# A nanobody against a DUF5615 domain-containing protein

The target, a DUF5615 domain-containing protein from Archaea: MKFKIDENLPFILKKLIEKEGNFEVDSVYYEGLAGITDIRLLEVCFKEKRILITLDTDFITTDQSHYGIIILRSRKQGKNAIRALFTDFLNNFTLEESKKKITIIEPTQIRIRND

The starting nanobody, numbered sequentially along its chain: QVQLVESGGALVQPGGSLRLSCAASGFTFDRYVDSWYRQAPGKEREWVAAISSNRGIISYEDSVKGRFTISRDDARNTVYLQMNSLKPEDTAVYYCARKVIDGDYRTHYWGQGTQVTVSS

A model of the two together, with the target as the first chain:
């Protein structure tokens, strides 16, 4: 499975995903895609068969085709808060569960929108 | 020595039921995620269901939801997959897997697999 991390997410998330198994992880920032629109970003992810990881809650209601979207909804945007939120998800779930789904990770709950 | 051993695979008719078991032994950590995977001939291994030790969170792949039930007996250190309303497309080798969580480390363990065949 392949992932793409949005430009505003800390690089530690790539390391956390790589510890979960043989997953390929890309970054919007390191591919020179900074400033890309939401529509275009999701098109790139879909063509590459990548699960998008983002802070952008606008994706919750998307009608666009996707290979999976993980949305981190932290009350604070600090690297430690985001790392802790994603680590809690990984302690109770497998990354395979997010394939072709919209997974919303919050401090008190994890919500999944089936598509 | 840590070990996962699957059992219960068999040949069954469409609409039948099977219960798979995964006995875990030698594990000393109490934080893990147990999963069932399956692999049909010529296909990639696919995730089927998972149950976490920490909060008992259960999840299913869409095509098995409502037909399959994952459960755990902590006293026997065993994970089950109850499979009802079996279809020919459920034919696969079923694997038990445990992701052990030890601080920052994640270690994945796999059983040997058990064959499930759904055929007339």
């Amino acid at each position: 499975m392949k992932f793409k991390i949005d430009e505003n997410l800390p690089f530690i998330l790539k390391k956390l995903i790589e510890k979960e198994g043989n997953f390929e992880v890309d970054s919007v920032y390191y591919e020179g895609l900074a400033g890309i629109t939401d529509i275009r970003l999701l098109e790139v992810c879909f063509k590459e068969k990548r699960i998008l990881i983002t802070l952008d809650t606008d994706f919750i209601t998307t009608d666009q085709s996707h290979y999976g979207i993980i949305i981190l909804r932290s009350r604070k945007q600090g690297k430690n808060a985001i790392r802790a939120l994603f680590t809690d998800f990984l302690n109770n779930f497998t990354l395979e569960e997010s394939k072709k789904k919209i997974t919303i990770i919050e401090p008190t709950q994890i919500r999944i929108r089936n598509d | 020595q840590v070990q996962l051993v699957e059992s219960g695979g068999a040949l069954v008719q469409p609409g039948g039921s099977l219960r798979l078991s995964c006995a875990a032994s030698g594990f000393t950590f109490d934080r893990y995620v147990d999963s069932w995977y399956r692999q049909a001939p010529g296909k990639e291994r696919e995730w089927v269901a998972a149950i976490s030790s920490n909060r008992g969170i259960i999840s299913y792949e869409d095509s098995v939801k409502g037909r399959f039930t994952i459960s755990r007996d902590d006293a026997r250190n065993t994970v089950y997959l109850q499979m009802n309303s079996l279809k020919p497309e459920d034919t696969a080798v079923y694997y038990c897997a445990r992701k052990v969580i030890d601080g920052d480390y994640r270690t994945h363990y796999w059983g040997q697999g058990t064959q499930v065949t759904v055929s007339s």

All structures and outcomes described here were computed rather than measured.

## The CDR loops around target Asn92 and Glu20

The first mutant combined Val33→Ser/Ser52→Tyr/Arg106→Tyr/His108→Tyr. In the starting design, which served as the baseline, Val33 and Ser52 lay against target Asn92, with Ser52 hydrogen-bonded to it. Arg106 formed a salt bridge with target Glu20 and a hydrogen bond to Asn91, while His108 bonded to the Glu20 backbone. One would expect this mutant to bind far more weakly than the baseline. It could not be placed reliably on the target, perhaps because so much polar pairing was disturbed at once.

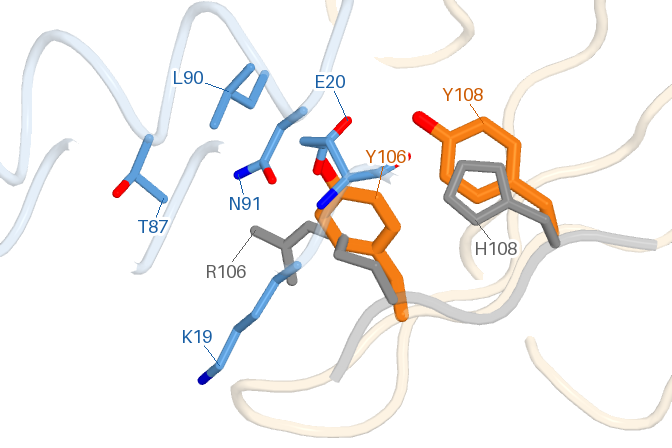
Arg106→Tyr/His108→Tyr overlaid on the baseline near target Glu20, Leu90 and Asn91, with old side chains gray, new ones orange and target residues blue. Throughout, dashed lines are the polar contacts of just the one model drawn; a bond that most other predictions lack is treated as absent in the text.

Asn54→His changed a CDR2 residue that only grazed target Asn92. By prediction, this mutant should bind about as well as the baseline, which was retained. Histidine made the same glancing contact, suggesting a tolerant position at the rim.

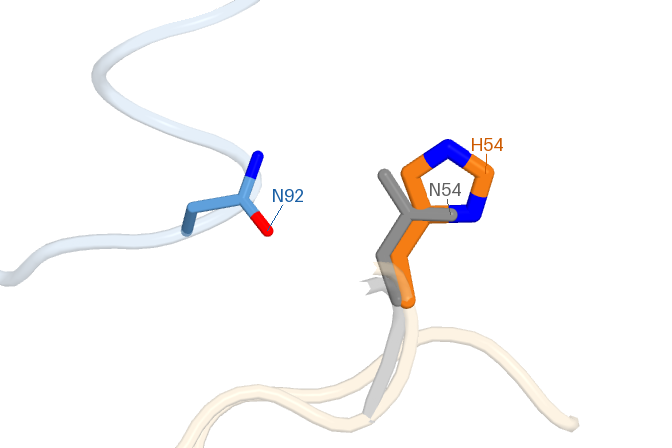
Asn54→His beside target Asn92.

Arg31→Ser/Ser52→Gly/Asn54→Trp/Ile101→Leu spanned all three CDRs. Arg31 had brushed target Asn91 and Ile101 had rested on it, while Ser52 bonded to target Asn92 and Asn54 skimmed it. Here the substitutions sharply lowered predicted binding. No convincing complex emerged. Losing the serine hydroxyl may have mattered, but this mutant could not separate the four changes.

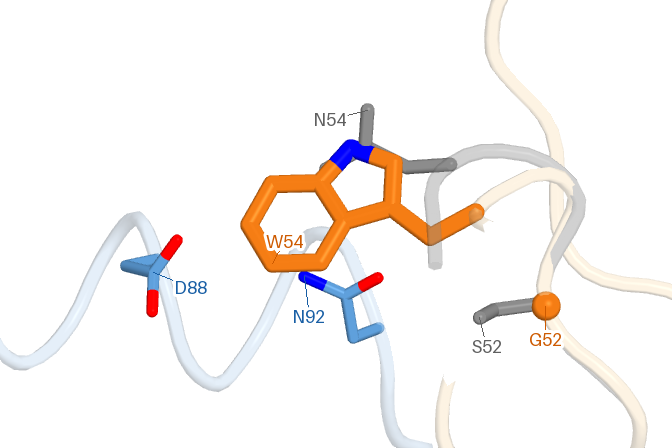
Ser52→Gly/Asn54→Trp overlaid on the baseline near target Asp88 and Asn92.

Next came Ile57→Trp/Lys99→Thr. Ile57 in CDR2 lay against target Asn92 and Phe93. Lys99 in CDR3 paired with target Glu20 and hydrogen-bonded to the backbone of Leu90 and Phe93. Seemingly, the mutant's affinity was far below the baseline's in the modelling, and its position on the target was uncertain. Threonine has neither the reach nor the charge to link a carboxylate with backbone carbonyls, although the bulky tryptophan may also have contributed.

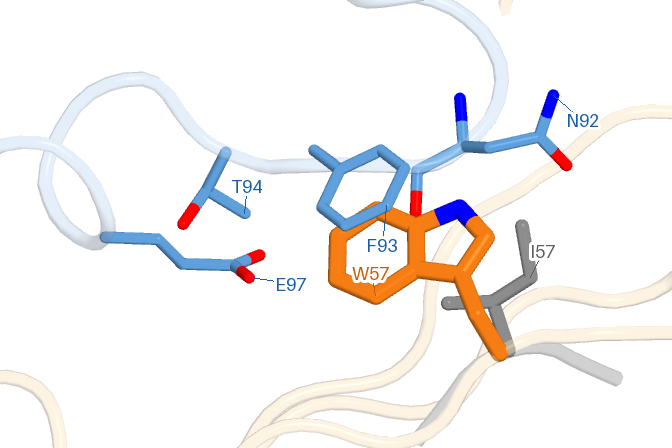
Ile57→Trp overlaid on the baseline near target Asn92, Phe93, Thr94 and Glu97.

## CDR2 along target Asn92 to Glu97

Ser52→His replaced only the small residue that nestled against target Asn92 and hydrogen-bonded to it. Introducing it greatly decreased the computed affinity, and no dependable binding geometry remained. The likely explanation was that an imidazole ring could not fit where the short hydroxyl side chain had made its bond.

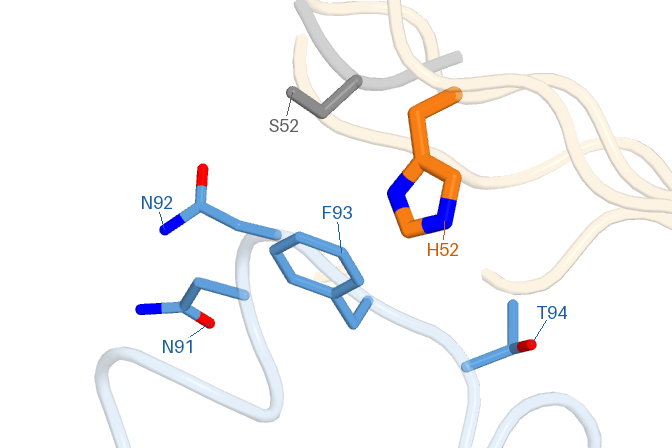
Ser52→His with target Asn91, Asn92, Phe93 and Thr94.

Ser59→Ala removed the hydroxyl that hydrogen-bonded to target Glu97 from the end of CDR2. One would expect much weaker binding than with the baseline. The mutant had no well-defined place on the target. Since alanine adds no bulk, the loss probably reflected leaving the carboxylate without this donor.

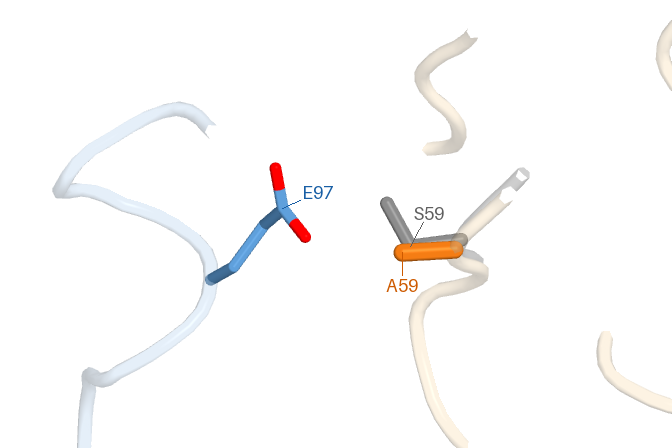
Ser59→Ala opposite target Glu97.

Asn54→Thr returned to the residue at the fringe of target Asn92. This mutant should, on the prediction, bind about as well as the baseline, still the starting design. Threonine gained a hydrogen bond to Asn92 but was not carried forward. At the rim, such a bond may do little more than replace one to water.

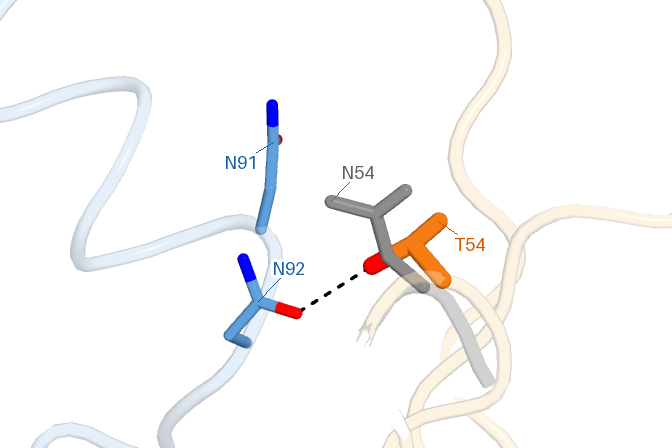
Asn54→Thr near target Asn91 and Asn92.

Ile57→Tyr put an aromatic ring where isoleucine had leaned on target Asn92 and Phe93. Here the substitution raised predicted binding, and the mutant became the baseline. Tyrosine touched the same residues. Elsewhere, binder Tyr37 gained a hydrogen bond to target Glu96, Ser59 settled against target Glu97 and Arg106 against target Leu90, while Asp62 lost its salt bridge to target Lys101. The benefit may have come from a reseating of the whole interface.

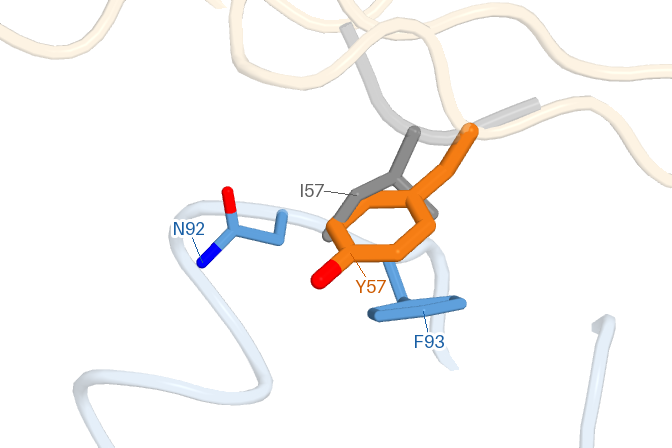
Ile57→Tyr beside target Asn92 and Phe93.

Tyr57→Gly then removed that ring from target Asn92 and Phe93. The mutant's modelled affinity appeared higher than the baseline's, so glycine was carried forward. It made no persistent contact itself, but binder Ser52 now bonded to the backbone of target Asn92, and Arg106 lay against target Asn91. A side chain at 57 was evidently dispensable, and the extra room or flexibility may have let other residues fit better.

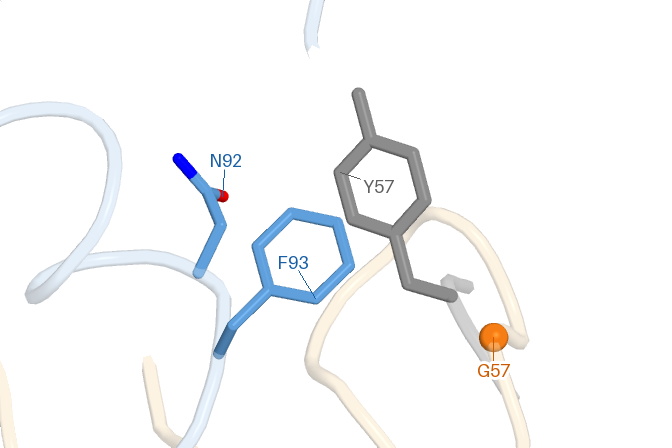
Tyr57→Gly beside target Asn92 and Phe93.

Ser52→Lys/Ser59→Arg put long, basic side chains in place of serines bonded, respectively, to the target's Asn92 backbone and Glu97. Introducing the pair decreased predicted affinity, and it was dropped. Arg59 formed a salt bridge with target Glu97, lay on Phe93 and bonded to the Asn92 backbone, and binder His108 gained a hydrogen bond to target Glu20. Lys52 touched Asn92 without the serine's bond. That loss, or crowding at 52, plausibly outweighed the new contacts.

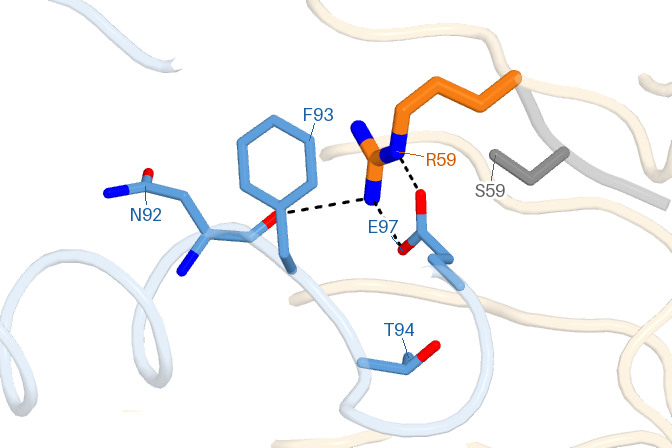
Ser59→Arg with target Asn92, Phe93, Thr94 and Glu97.

## CDR1 and CDR3 opposite target Thr94 and Asn91

Ser35→Tyr enlarged a CDR1 residue that only just reached target Thr94. One would expect this mutant to bind far more weakly than the baseline. No reliable arrangement of the two proteins was found. A light contact need not mean spare room, and the ring may have held the surfaces apart.

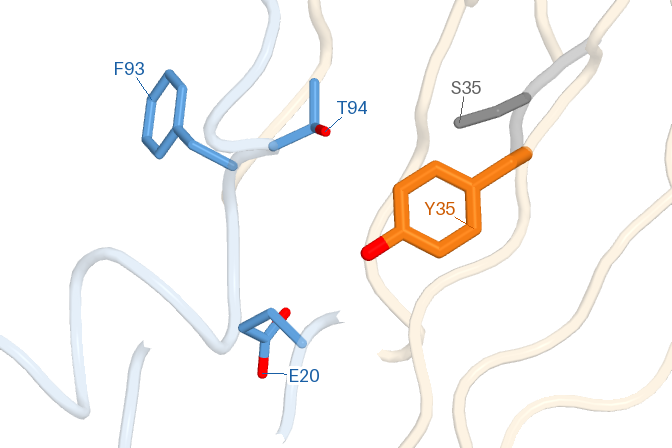
Ser35→Tyr near target Glu20, Phe93 and Thr94.

Arg31→Thr/Lys99→Met/Gly103→Leu/Arg106→Tyr followed. Arg31 had skimmed target Asn91 and Asn92, and Gly103 had grazed Asn91. Lys99 and Arg106 both paired with target Glu20, the lysine also bonding to the Leu90 and Phe93 backbone, and the arginine lying along Leu90 and Asn91 and bonding to the latter. By prediction, the mutant should bind much less tightly than the baseline. Its placement was unresolved. Removing the positive charges beside Glu20 was a likely cause, though neither was tested alone.

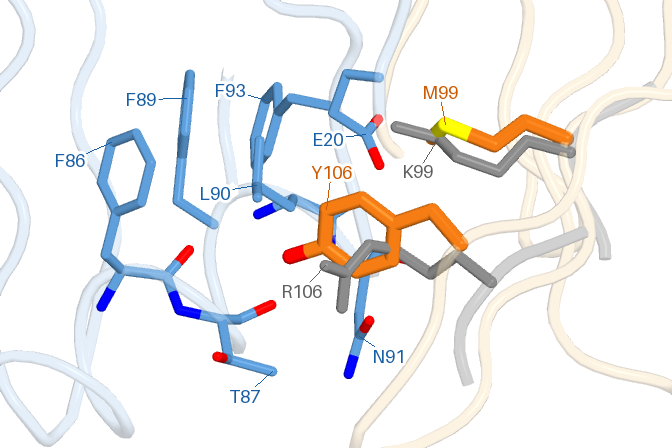
Lys99→Met/Arg106→Tyr overlaid on the baseline near target Glu20, Leu90, Asn91 and Phe93.

Ile101→Leu swapped the CDR3 side chain resting on target Asn91 for its isomer. Here the substitution lowered computed binding by a large margin. Leucine still lay against Asn91, and binder Arg106 added packing against target Glu20, so the contacts did not explain the drop. Isoleucine's β-branch may have helped shape the loop.

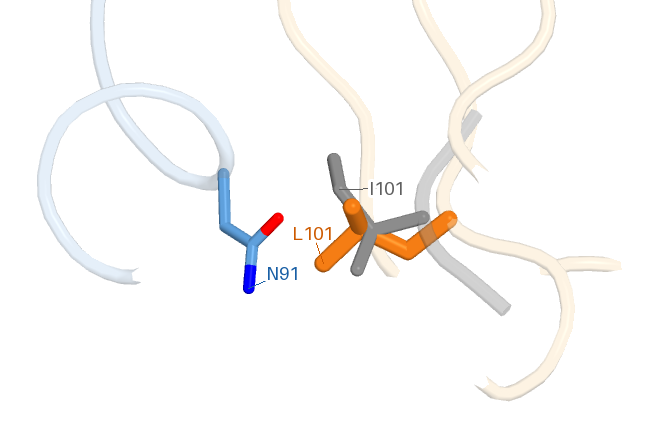
Ile101→Leu beside target Asn91.

Ser35→His placed a polar ring where serine had lightly touched target Thr94. The modelled affinity seemed far lower than the baseline's, and no trustworthy complex formed. With histidine faring like tyrosine, lack of space was the simplest reading.

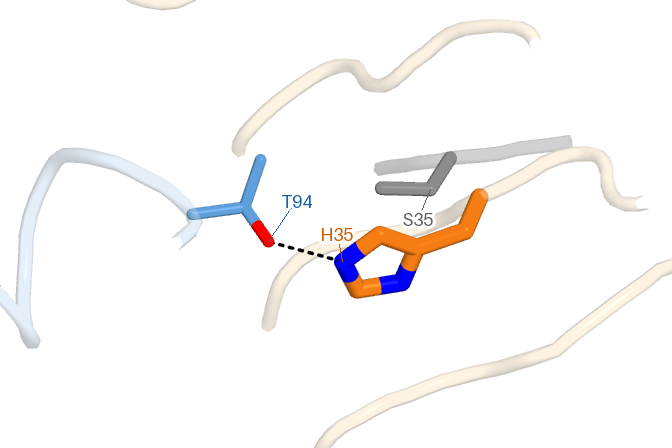
Ser35→His beside target Thr94.

## CDR2 around target Phe93

In Asn54→Ile/Ser59→Arg, the outgoing asparagine had by now no lasting target contact, while the serine touched and hydrogen-bonded to target Glu97. Introducing the pair increased predicted affinity, and it became the baseline. Ile54 only brushed target Asn92. Arg59 again paired with target Glu97, lay on Phe93 and bonded to the Asn92 backbone, and binder His108 gained a hydrogen bond to target Glu20. Arginine's charge and reach seemed suited to this patch, although neither substitution was isolated. The result also made Lys52 the likelier liability in the earlier pair.

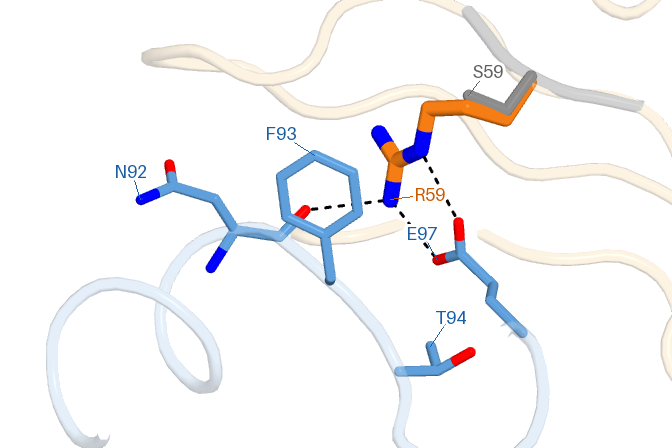
Ser59→Arg near target Asn92, Phe93, Thr94 and Glu97, with the earlier binder overlaid on the mutant.

Gly57→Tyr restored the ring at a position with no stable target contact. One would expect weaker binding than with the baseline, and glycine stayed. Tyrosine lay against target Asn92 and Phe93, binder Val33 reached target Thr94, and Ser52 moved its bond from the Asn92 backbone to the side chain. Binder Asp62 lost its salt bridge to target Lys101, and Arg106 left target Leu90. Accommodating the ring apparently cost more than its packing returned.

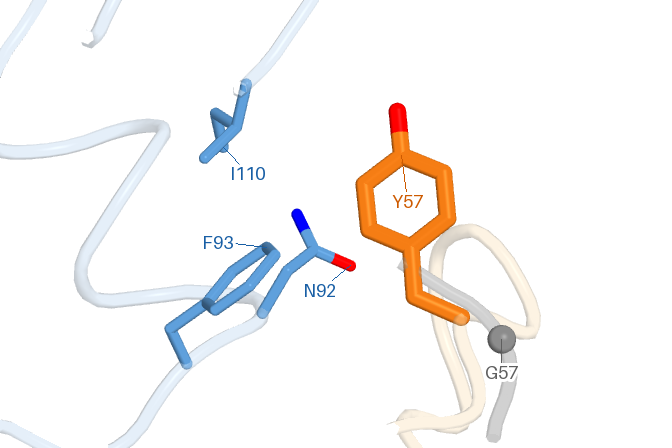
Gly57→Tyr with target Asn92, Phe93 and Ile110.

Asp30→Asn/Asp34→Ser/Gly57→Tyr/Tyr105→Lys combined the same tyrosine with changes in CDR1 and CDR3. None of the outgoing residues had consistently touched the target. This mutant should bind more tightly than the baseline according to the prediction, and it was kept. Tyr57 lay on target Asn92 and Phe93 but now also reached Ile110 and hydrogen-bonded to its backbone. Binder Ile54 met target Asn91, Ser52 again switched to the Asn92 side chain, and Arg106 lost its salt bridge to target Glu20 and its contact with Leu90.

Binder Asn30, Ser34 and Lys105 made no lasting contacts. Since tyrosine alone had been unfavorable, one or more of them presumably helped indirectly, perhaps through loop shape or a more positive charge facing an acidic site.

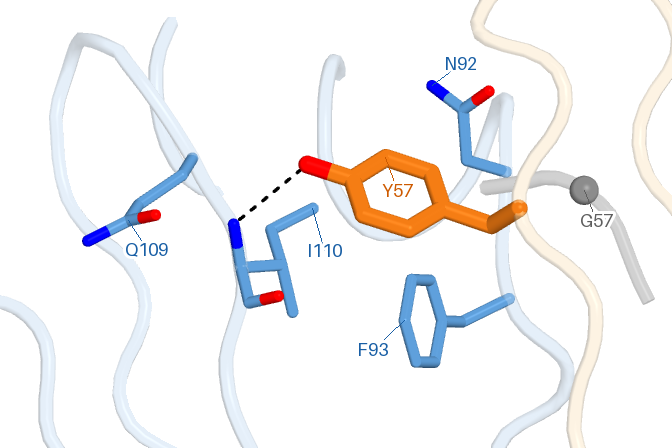
Gly57→Tyr with target Asn92, Phe93, Gln109 and Ile110.

## The interface as a whole

That mutant was the best design, predicted to bind far better than the start. It carried Asp30→Asn/Asp34→Ser/Asn54→Ile/Ile57→Tyr/Ser59→Arg/Tyr105→Lys.

Its sequence: QVQLVESGGALVQPGGSLRLSCAASGFTFNRYVSSWYRQAPGKEREWVAAISSIRGYIRYEDSVKGRFTISRDDARNTVYLQMNSLKPEDTAVYYCARKVIDGDKRTHYWGQGTQVTVSS

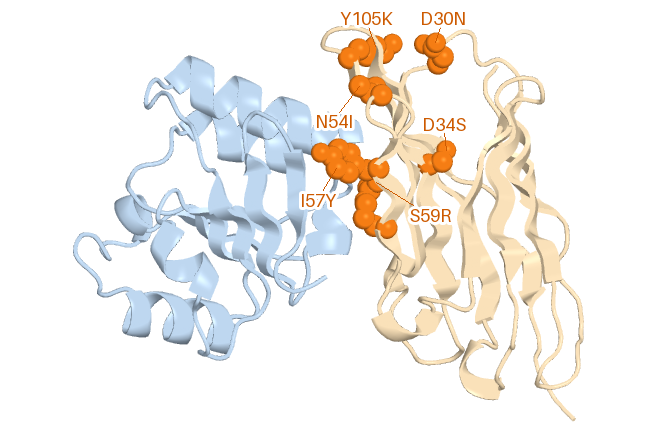
The final complex, with the target pale blue, the binder pale orange and side chains that differ from the start as orange spheres.

The predictions favored a binder that fitted closely around target Asn91, Asn92 and Phe93 and met the surrounding acids with positive charges or hydrogen-bond donors. In the best design, binder Lys99 paired with target Glu20, Arg55 with Asp88, Arg59 with Glu97 and Lys65 with Asp115. The binder's framework also supplied Tyr37, bonded to target Glu96, and Trp47, against Glu97.

On the binder, the predictions favored small serines at 35 and 52, isoleucine at 101, and a donor such as serine or arginine at 59. They also supported keeping Lys99, Arg106 and His108, though only through combined substitutions. Position 54 was tolerant, while 57 depended on context: glycine was preferred in direct comparisons, and tyrosine prevailed over it only alongside other changes, when it reached target Ile110. The changes to avoid were rings at 35, bulk at 52, alanine at 59, leucine at 101 and, probably, loss of the long, positive side chain at 99.